Tuning a nanobody against a RelE/StbE family toxin

The starting design was a nanobody of 119 residues that had no settled way of sitting on its target: modelling could not place it on the surface with any confidence. That target was an mRNA interferase toxin of the RelE/StbE family, from a type II toxin-antitoxin system.

Target sequence: MKMRYKERYTKLFLKDVKVIKKDKVLLDRLNKKIDQILENPEHYPPKRYELKGKRSAHVGSYVILFEVVGEIVIFYRYRHHDHVYK

Starting nanobody: QVQLQESGGGLVQAGGSLRLSCAASGFTINDGFSGWYRQAPGKEREFVAAIIDGGDTYYADSVKGRFTISRDNAKNTVYLQMNSLKPEDTAVYYCAAEGDPGGSDGLYWGQGTQVTVSS

A model of the two together, with the target as the first chain:
């Protein structure tokens, strides 16, 4: 029996994901990582400074930016790591 | 220019109430995520309340039943009604909201408003 958080996506996260909609391999890896995050989001340590407590997970060269908020996980961005800090 | 501006903070006795407002200018708050966070001196920022997807609300356990988040898209404003305030609620309160056009990390953030609850 899975114990997992509920997911919520920002509109910008959904726009980020649409950029890779034709890449089925990346989409499958993204979905699997989202499932892992929802099952144990606190495995990923919170960021400090400009990211204000958000957490990140890597999927290859991409980074998922999210935050644990009560009983939900809010997904903010999905970007290539070169663009997350620029 | 783009900003969220919190207001309504101040000094209040324990057991009292305050209503915080967070008005957006330079962008439009959308039906996605809006929320409130707080940070007390020497502590990490913590989640307080969120309103998502046109009306679903979520609260930290420490404020559940005492605080109510709401959003008025016609006024481009998010609110936090804080009742039965405790000294432990003392913090700088920040609002965050998803808007159109989108912010750099999916959210716009306010500068914060001080809430001080004296015993």
């Amino acid at each position: 029996m899975k114990m997992r958080y509920k997911e919520r996506y920002t509109k910008l996260f959904l726009k980020d994901v649409k950029v890779i909609k034709k890449d089925k391999v990346l989409l499958d890896r993204l979905n699997k990582k989202i499932d892992q995050i929802l099952e144990n989001p606190e495995h990923y340590p919170p960021k400090r400074y400009e990211l204000k407590g958000k957490r990140s997970a890597h999927v290859g060269s991409y980074v998922i930016l999210f935050e644990v908020v009560g009983e939900i996980v809010i997904f903010y961005r999905y970007r290539h790591h070169d663009h997350v800090y620029k | 220019q783009v900003q969220l501006q919190e207001s309504g903070g101040g000094l209040v006795q324990a057991g009292g109430s305050l209503r915080l407002s967070c008005a957006a200018s330079g962008f439009t708050i959308n039906d996605g995520f809006s929320g409130w966070y707080r940070q007390a001196p020497g502590k990490e920022r913590e989640f307080v309340a969120a309103i998502i997807d046109g009306g679903d609300t979520y609260y930290a356990d420490s404020v559940k039943g005492r605080f109510t988040i709401s959003r008025d898209n016609a006024k481009n404003t998010v609110y936090l009604q804080m009742n039965s305030l405790k000294p432990e609620d003392t913090a700088v309160y920040y609002c965050a909201a998803e808007g159109d056009p989108g912010g750099s990390d999916g959210l716009y953030w306010g500068q914060g408003t001080q809430v001080t609850v004296s015993s």

Every structure and every change in binding described here was predicted, and none was measured. Each trial made one mutation in the running best, meaning the best design up to that point, and compared the variant with it. Residues are numbered sequentially along each chain, without an antibody numbering scheme, and CDR1, CDR2 and CDR3 are the nanobody's variable loops.

Trial 1. When I52Q was introduced into CDR2, the predicted complex with the target was weaker. The mutation traded a branched hydrocarbon side chain for a polar amide. This may mean that the position preferred something hydrophobic, but neither version could be placed reliably on the target, so there were no contacts to check the idea against. The starting design remained the running best.

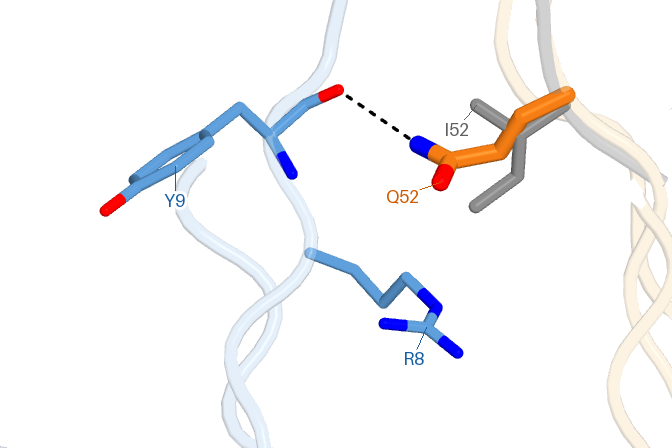
I52Q near target R8 and Y9, with the old binder laid onto the new pose, the old side chain in gray, the new one in orange and target residues in blue. Only one of the repeated predictions is pictured each time, with dashes for its possible hydrogen bonds; the text follows the consensus of the predictions, so the two can differ.

Trial 2. The change was G106W, in CDR3, and the predicted effect was a looser hold on the target. Glycine lets a loop bend in ways other residues resist, while tryptophan restricts the backbone and needs a great deal of room. Either difference could have mattered, but with both poses uncertain the cause stayed open. G106 was kept.

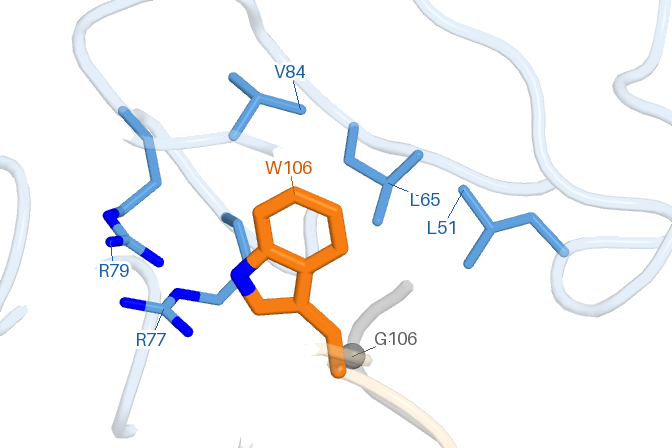
G106W with target L51, L65, R77, R79 and V84, the old binder superimposed on the new pose.

Trial 3. E98Q, also in CDR3, appeared to impair modelled binding to the target. Glutamine has nearly the shape of glutamate but carries no charge, so the result hinted that the carboxylate was useful here. No partner for it could be identified, since neither design settled into a dependable pose, and the mutation was dropped.

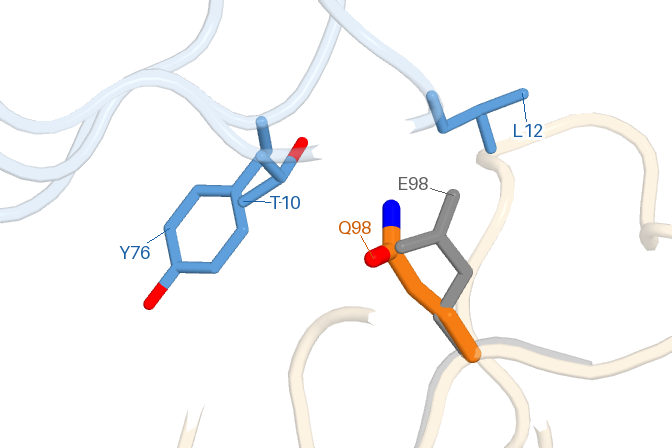
E98Q beside target T10, L12 and Y76, with the old binder overlaid on the new pose.

Trial 4. The D56E variant was compared with the running best, and its predicted binding was judged worse. This CDR2 mutation preserved the negative charge and moved it one methylene group farther from the backbone. The binder's placement was still uncertain, so contacts could not explain the preference for the shorter acid. The starting design stayed in place.

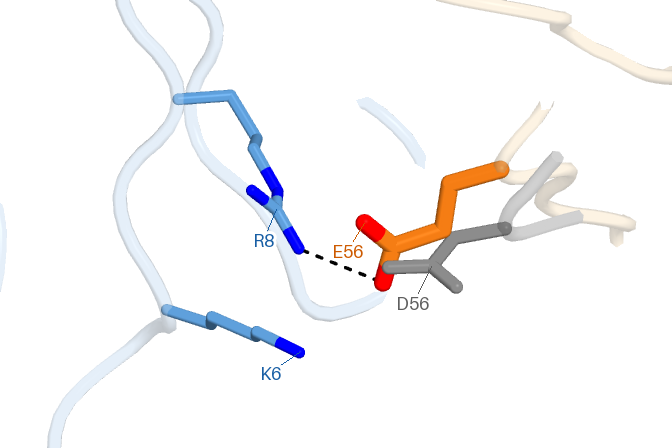
D56E shown with target K6 and R8.

Trial 5. With D53P introduced into CDR2, the predicted complex was far tighter. The nanobody now took up a well-defined pose, yet the new proline made no consistent contact with the target in it, so direct contacts did not explain the gain. Proline's ring restricts the backbone and may have held CDR2 in a useful shape. Removing the aspartate's charge may also have helped. D53P was carried forward as the running best.

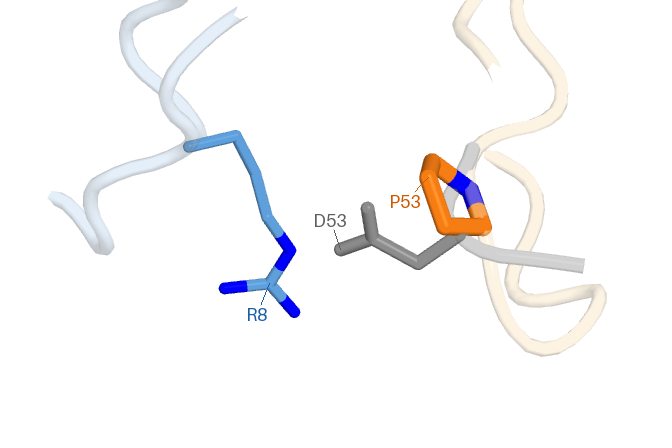
D53P shown with target R8.

Trial 6. The mutation was D100E, in CDR3, and the computed hold on the target became tighter. The binder's aspartate had already formed a salt bridge with K15, on a target helix. Glutamate kept that pairing and also rested against L12 of the same helix. Since the charge was unchanged, the likely benefit was the longer side chain's reach to the hydrophobic leucine. D100E joined D53P in the running best.

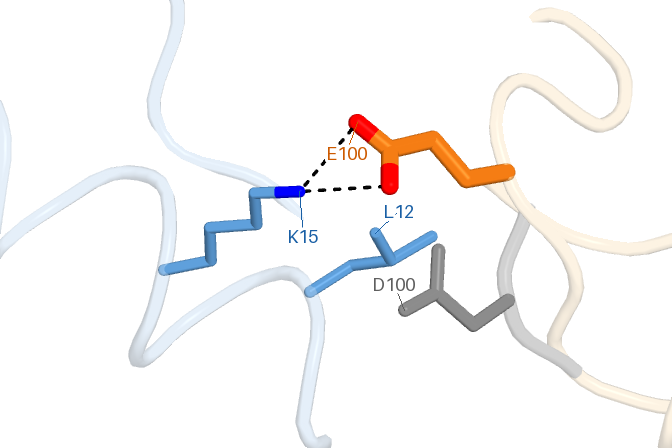
D100E beside target L12 and K15.

Trial 7. I52F appeared to improve predicted binding to the target. The binder's isoleucine had leaned only on target R8, whereas the phenylalanine ring also reached I72 and I74 on the target's strands. Its neighbours rearranged too. Binder D56 gained a salt bridge with R8, while binder Y58 gave up its packing and hydrogen bond with R8 to lie against target V69 and hydrogen-bond to the backbone of target E71. Fuller coverage of this hydrophobic patch was a plausible source of the gain, and would fit the poor showing of glutamine in trial 1. The running best became I52F/D53P/D100E.

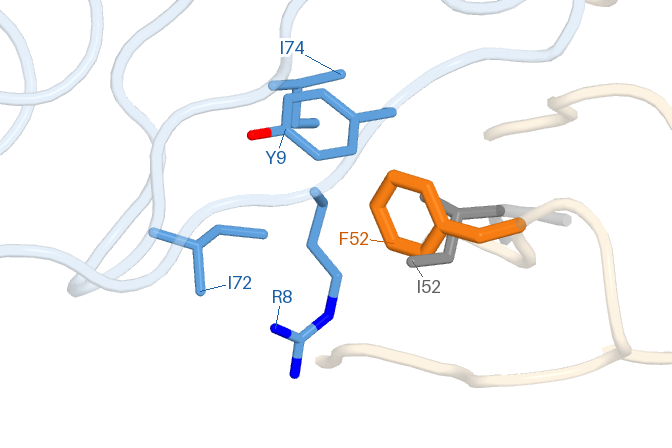
I52F among target R8, Y9, I72 and I74.

Trial 8. Set against the running best, the F52D variant was judged far worse in predicted binding. Aspartate formed a salt bridge with target R8 but left I72 and I74 without the ring that had covered them. Elsewhere, binder F33, P53 and Y58 lost their packing against target Y76, K11 and V69, respectively. F33 and Y58 picked up contacts with R8, and binder K64 paired with target E71. The new charge pairs apparently could not make up for the lost nonpolar contact, a reminder that adding a salt bridge need not improve an interface. F52 was retained.

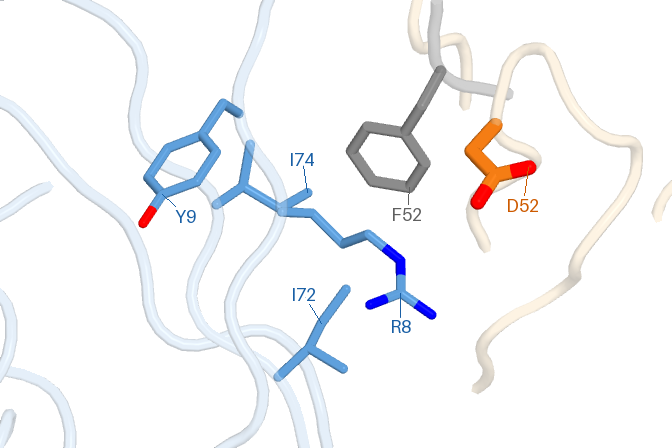
F52D among target R8, Y9, I72 and I74.

Trial 9. When G32R was introduced into CDR1, the modelled complex was about as tight as before. Glycine had only grazed target K11, and arginine lay against it more fully. Binder D31 also gained a salt bridge with K11, and binder E98 a hydrogen bond to target T10. These additions brought no clear benefit, perhaps because putting a flexible, positive side chain beside a lysine had costs of its own. The running best kept G32.

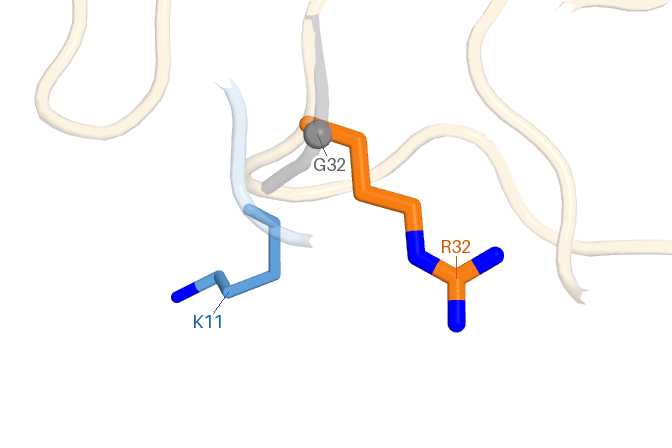
G32R next to target K11.

Trial 10. The change was E98Y, and it left the predicted hold on the target far looser. In the running best, the binder's glutamate nestled against target T10, K11 and L12 and hydrogen-bonded to the backbone of K11 and L12. Those residues begin a helix, where exposed backbone NH groups make good partners for a carboxylate. With tyrosine, the nanobody could no longer be placed reliably. A bulky, neutral ring probably could not reproduce that fit, and E98 stayed.

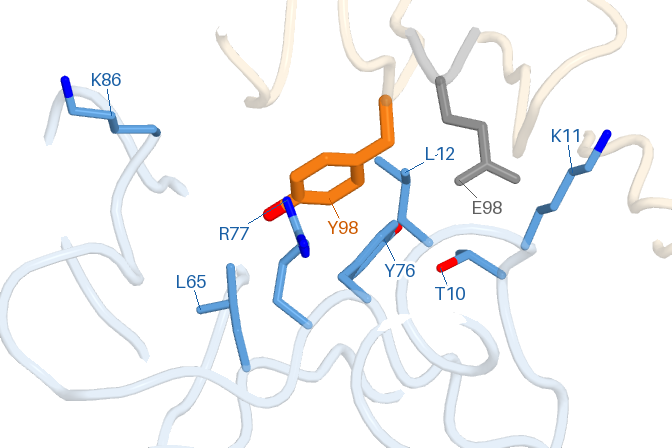
E98Y with surrounding target residues including T10, K11, L12 and Y76.

Trial 11. S104G, in CDR3, appeared to have little or no effect on computed binding. Serine had hydrogen-bonded to target E50, touched L51 and used its own backbone to hydrogen-bond to R79. Glycine replaced all this with a hydrogen bond between its backbone and that of target V84. This stretch of the loop seemed able to find another, similarly good arrangement. The mutation was not carried forward.

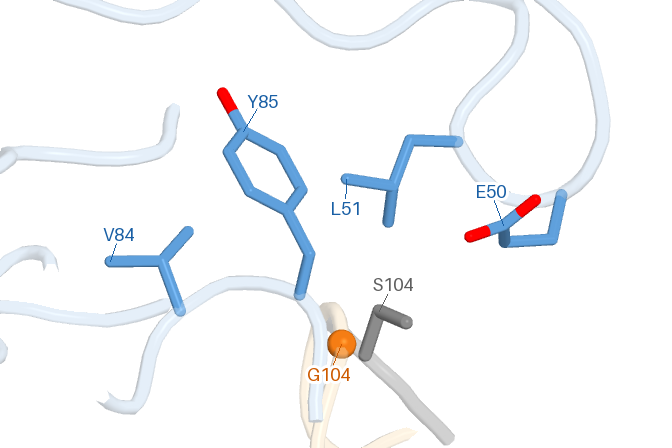
S104G near target E50, L51, V84 and Y85.

Trial 12. The E98S variant was weighed against the running best, and its predicted binding came out far worse. Serine only brushed target T10 and L12, and the hydrogen bonds to the backbone of K11 and L12 were gone. Excess bulk could not be blamed this time. Taken with the glutamine and tyrosine results, this suggested that the start of the target helix needed both the reach and the charge of glutamate. E98 was again retained.

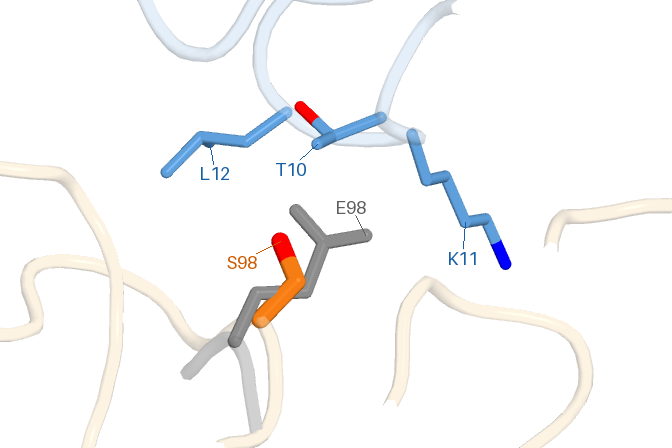
E98S beside target T10, K11 and L12.

Trial 13. Once Y58M was introduced into CDR2, the computed complex was weaker. Methionine kept tyrosine's contacts with target V69 and I72 and even reached I74, but it lost the hydrogen bond to the backbone of E71. Binder F52 also came away from target I72, and binder D56 lost its salt bridge with target R8, although binder E98 gained a hydrogen bond to target T10. Tyrosine's rigid ring and hydroxyl may have helped seat CDR2 as a whole, in a way a flexible hydrophobic chain did not. Y58 stayed.

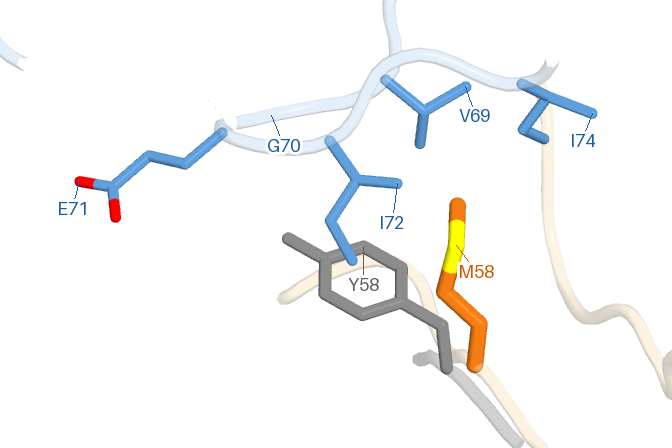
Y58M alongside target V69, G70, E71, I72 and I74.

Trial 14. The mutation was E100F, and the predicted hold was neither clearly tighter nor clearly looser. Phenylalanine stayed against target L12 but could not form the salt bridge with K15. Across the variants at this binder position, glutamate and phenylalanine both reached L12, while the less favored aspartate had only the salt bridge. That pointed to the leucine contact as the useful feature, with the larger ring possibly compensating for the missing charge pair. The running best kept E100.

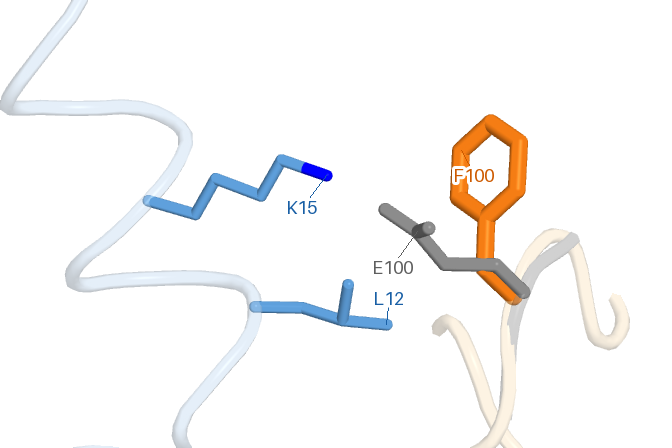
E100F beside target L12 and K15.

Trial 15. F33Y, in CDR1, appeared to leave predicted binding essentially unchanged. Both rings lay against target T10, I74 and Y76. Tyrosine added a hydrogen bond to Y76, while the binder's framework residue Y37 lost its packing against target E67. The gain and loss may have cancelled, or the new bond may have been worth little more than the hydroxyl's bonds to water. F33 was kept.

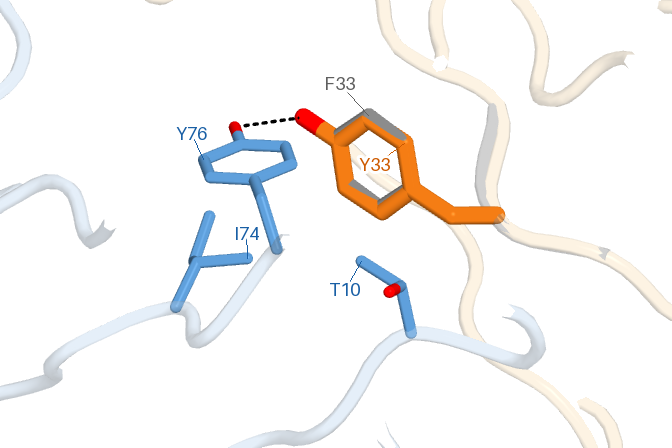
F33Y among target T10, I74 and Y76.

Trial 16. Compared with the running best, the F33D variant was predicted to bind far worse. The ring that had covered target T10, I74 and Y76 gave way to a short, charged side chain, and the nanobody no longer had a dependable pose. Since tyrosine had been tolerated, the likely requirement was a broad ring against this largely nonpolar surface, where burying a carboxylate would be costly. The mutation was discarded.

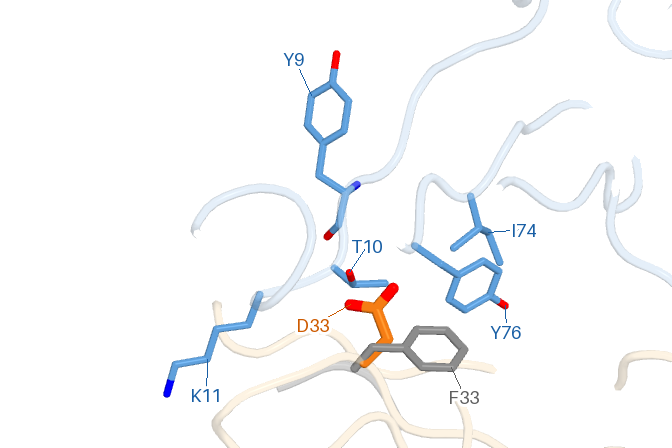
F33D laid onto the earlier design's pose, with target Y9, T10, K11, I74 and Y76.

Trial 17. When S104D was introduced, the predicted strength of the complex was much the same. Aspartate preserved the contact with target L51 and the backbone hydrogen bond to R79, but in place of serine's hydrogen bond to E50 it put a negative charge near that acidic residue. The contacts did not explain why this cost so little, though exposure to water or the nearby positive R79 might have softened the repulsion. S104 remained.

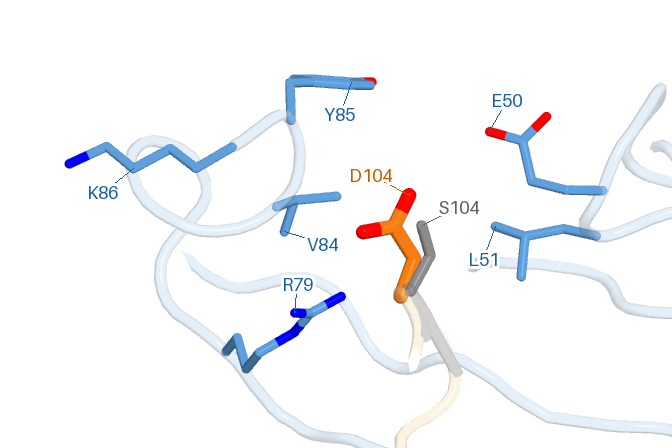
S104D with nearby target residues including E50, L51 and R79.

The best design overall was I52F/D53P/D100E. It was predicted to bind far better than the starting nanobody, and its interface was modelled with confidence.

Final nanobody: QVQLQESGGGLVQAGGSLRLSCAASGFTINDGFSGWYRQAPGKEREFVAAIFPGGDTYYADSVKGRFTISRDNAKNTVYLQMNSLKPEDTAVYYCAAEGEPGGSDGLYWGQGTQVTVSS

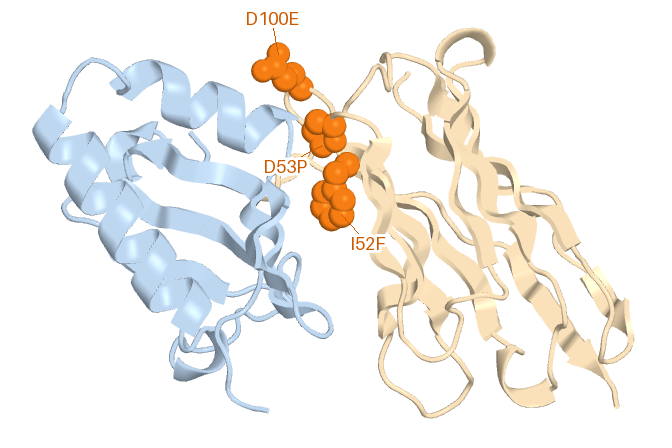
The whole final complex, with the target in pale blue, the binder in pale orange and the side chains of I52F/D53P/D100E as orange spheres.

For this target, the predictions favored aromatic side chains spread across the hydrophobic face of its strands. Binder F33 covered target T10, I74 and Y76, and tyrosine served about equally well there. Binder F52 lay over target R8, I72 and I74, while binder Y58 met target V69 and I72 and hydrogen-bonded to the backbone of E71. Around them, binder F47 touched target V69, binder L107 touched target Y76, and binder Y37 hydrogen-bonded to target E67 and Y76, although these supporting positions were never varied.

The predictions also favored glutamate at binder position 98, reaching the backbone at the start of the target helix, and a side chain at position 100 long enough to meet target L12. In CDR2 they preferred proline at 53, which rested against target T10 and K11 in the final model, and aspartate at 56, which paired with target R8. Binder positions 32 and 104 accepted the substitutions tried without clear gain or loss, and the salt bridge from binder D105 to target K54 went untested.

The changes to avoid, on these predictions, were a small acid in place of the ring at binder position 33 or 52, any of the tested replacements for E98, and methionine at 58. Glutamine at 52, glutamate at 56 and tryptophan at 106 were also disfavored, though they were tried only before the nanobody had a settled pose. Extra hydrogen bonds and salt bridges were an unreliable guide on their own: the favored designs kept the target's hydrophobic patch covered and the glutamate seated at the start of its helix.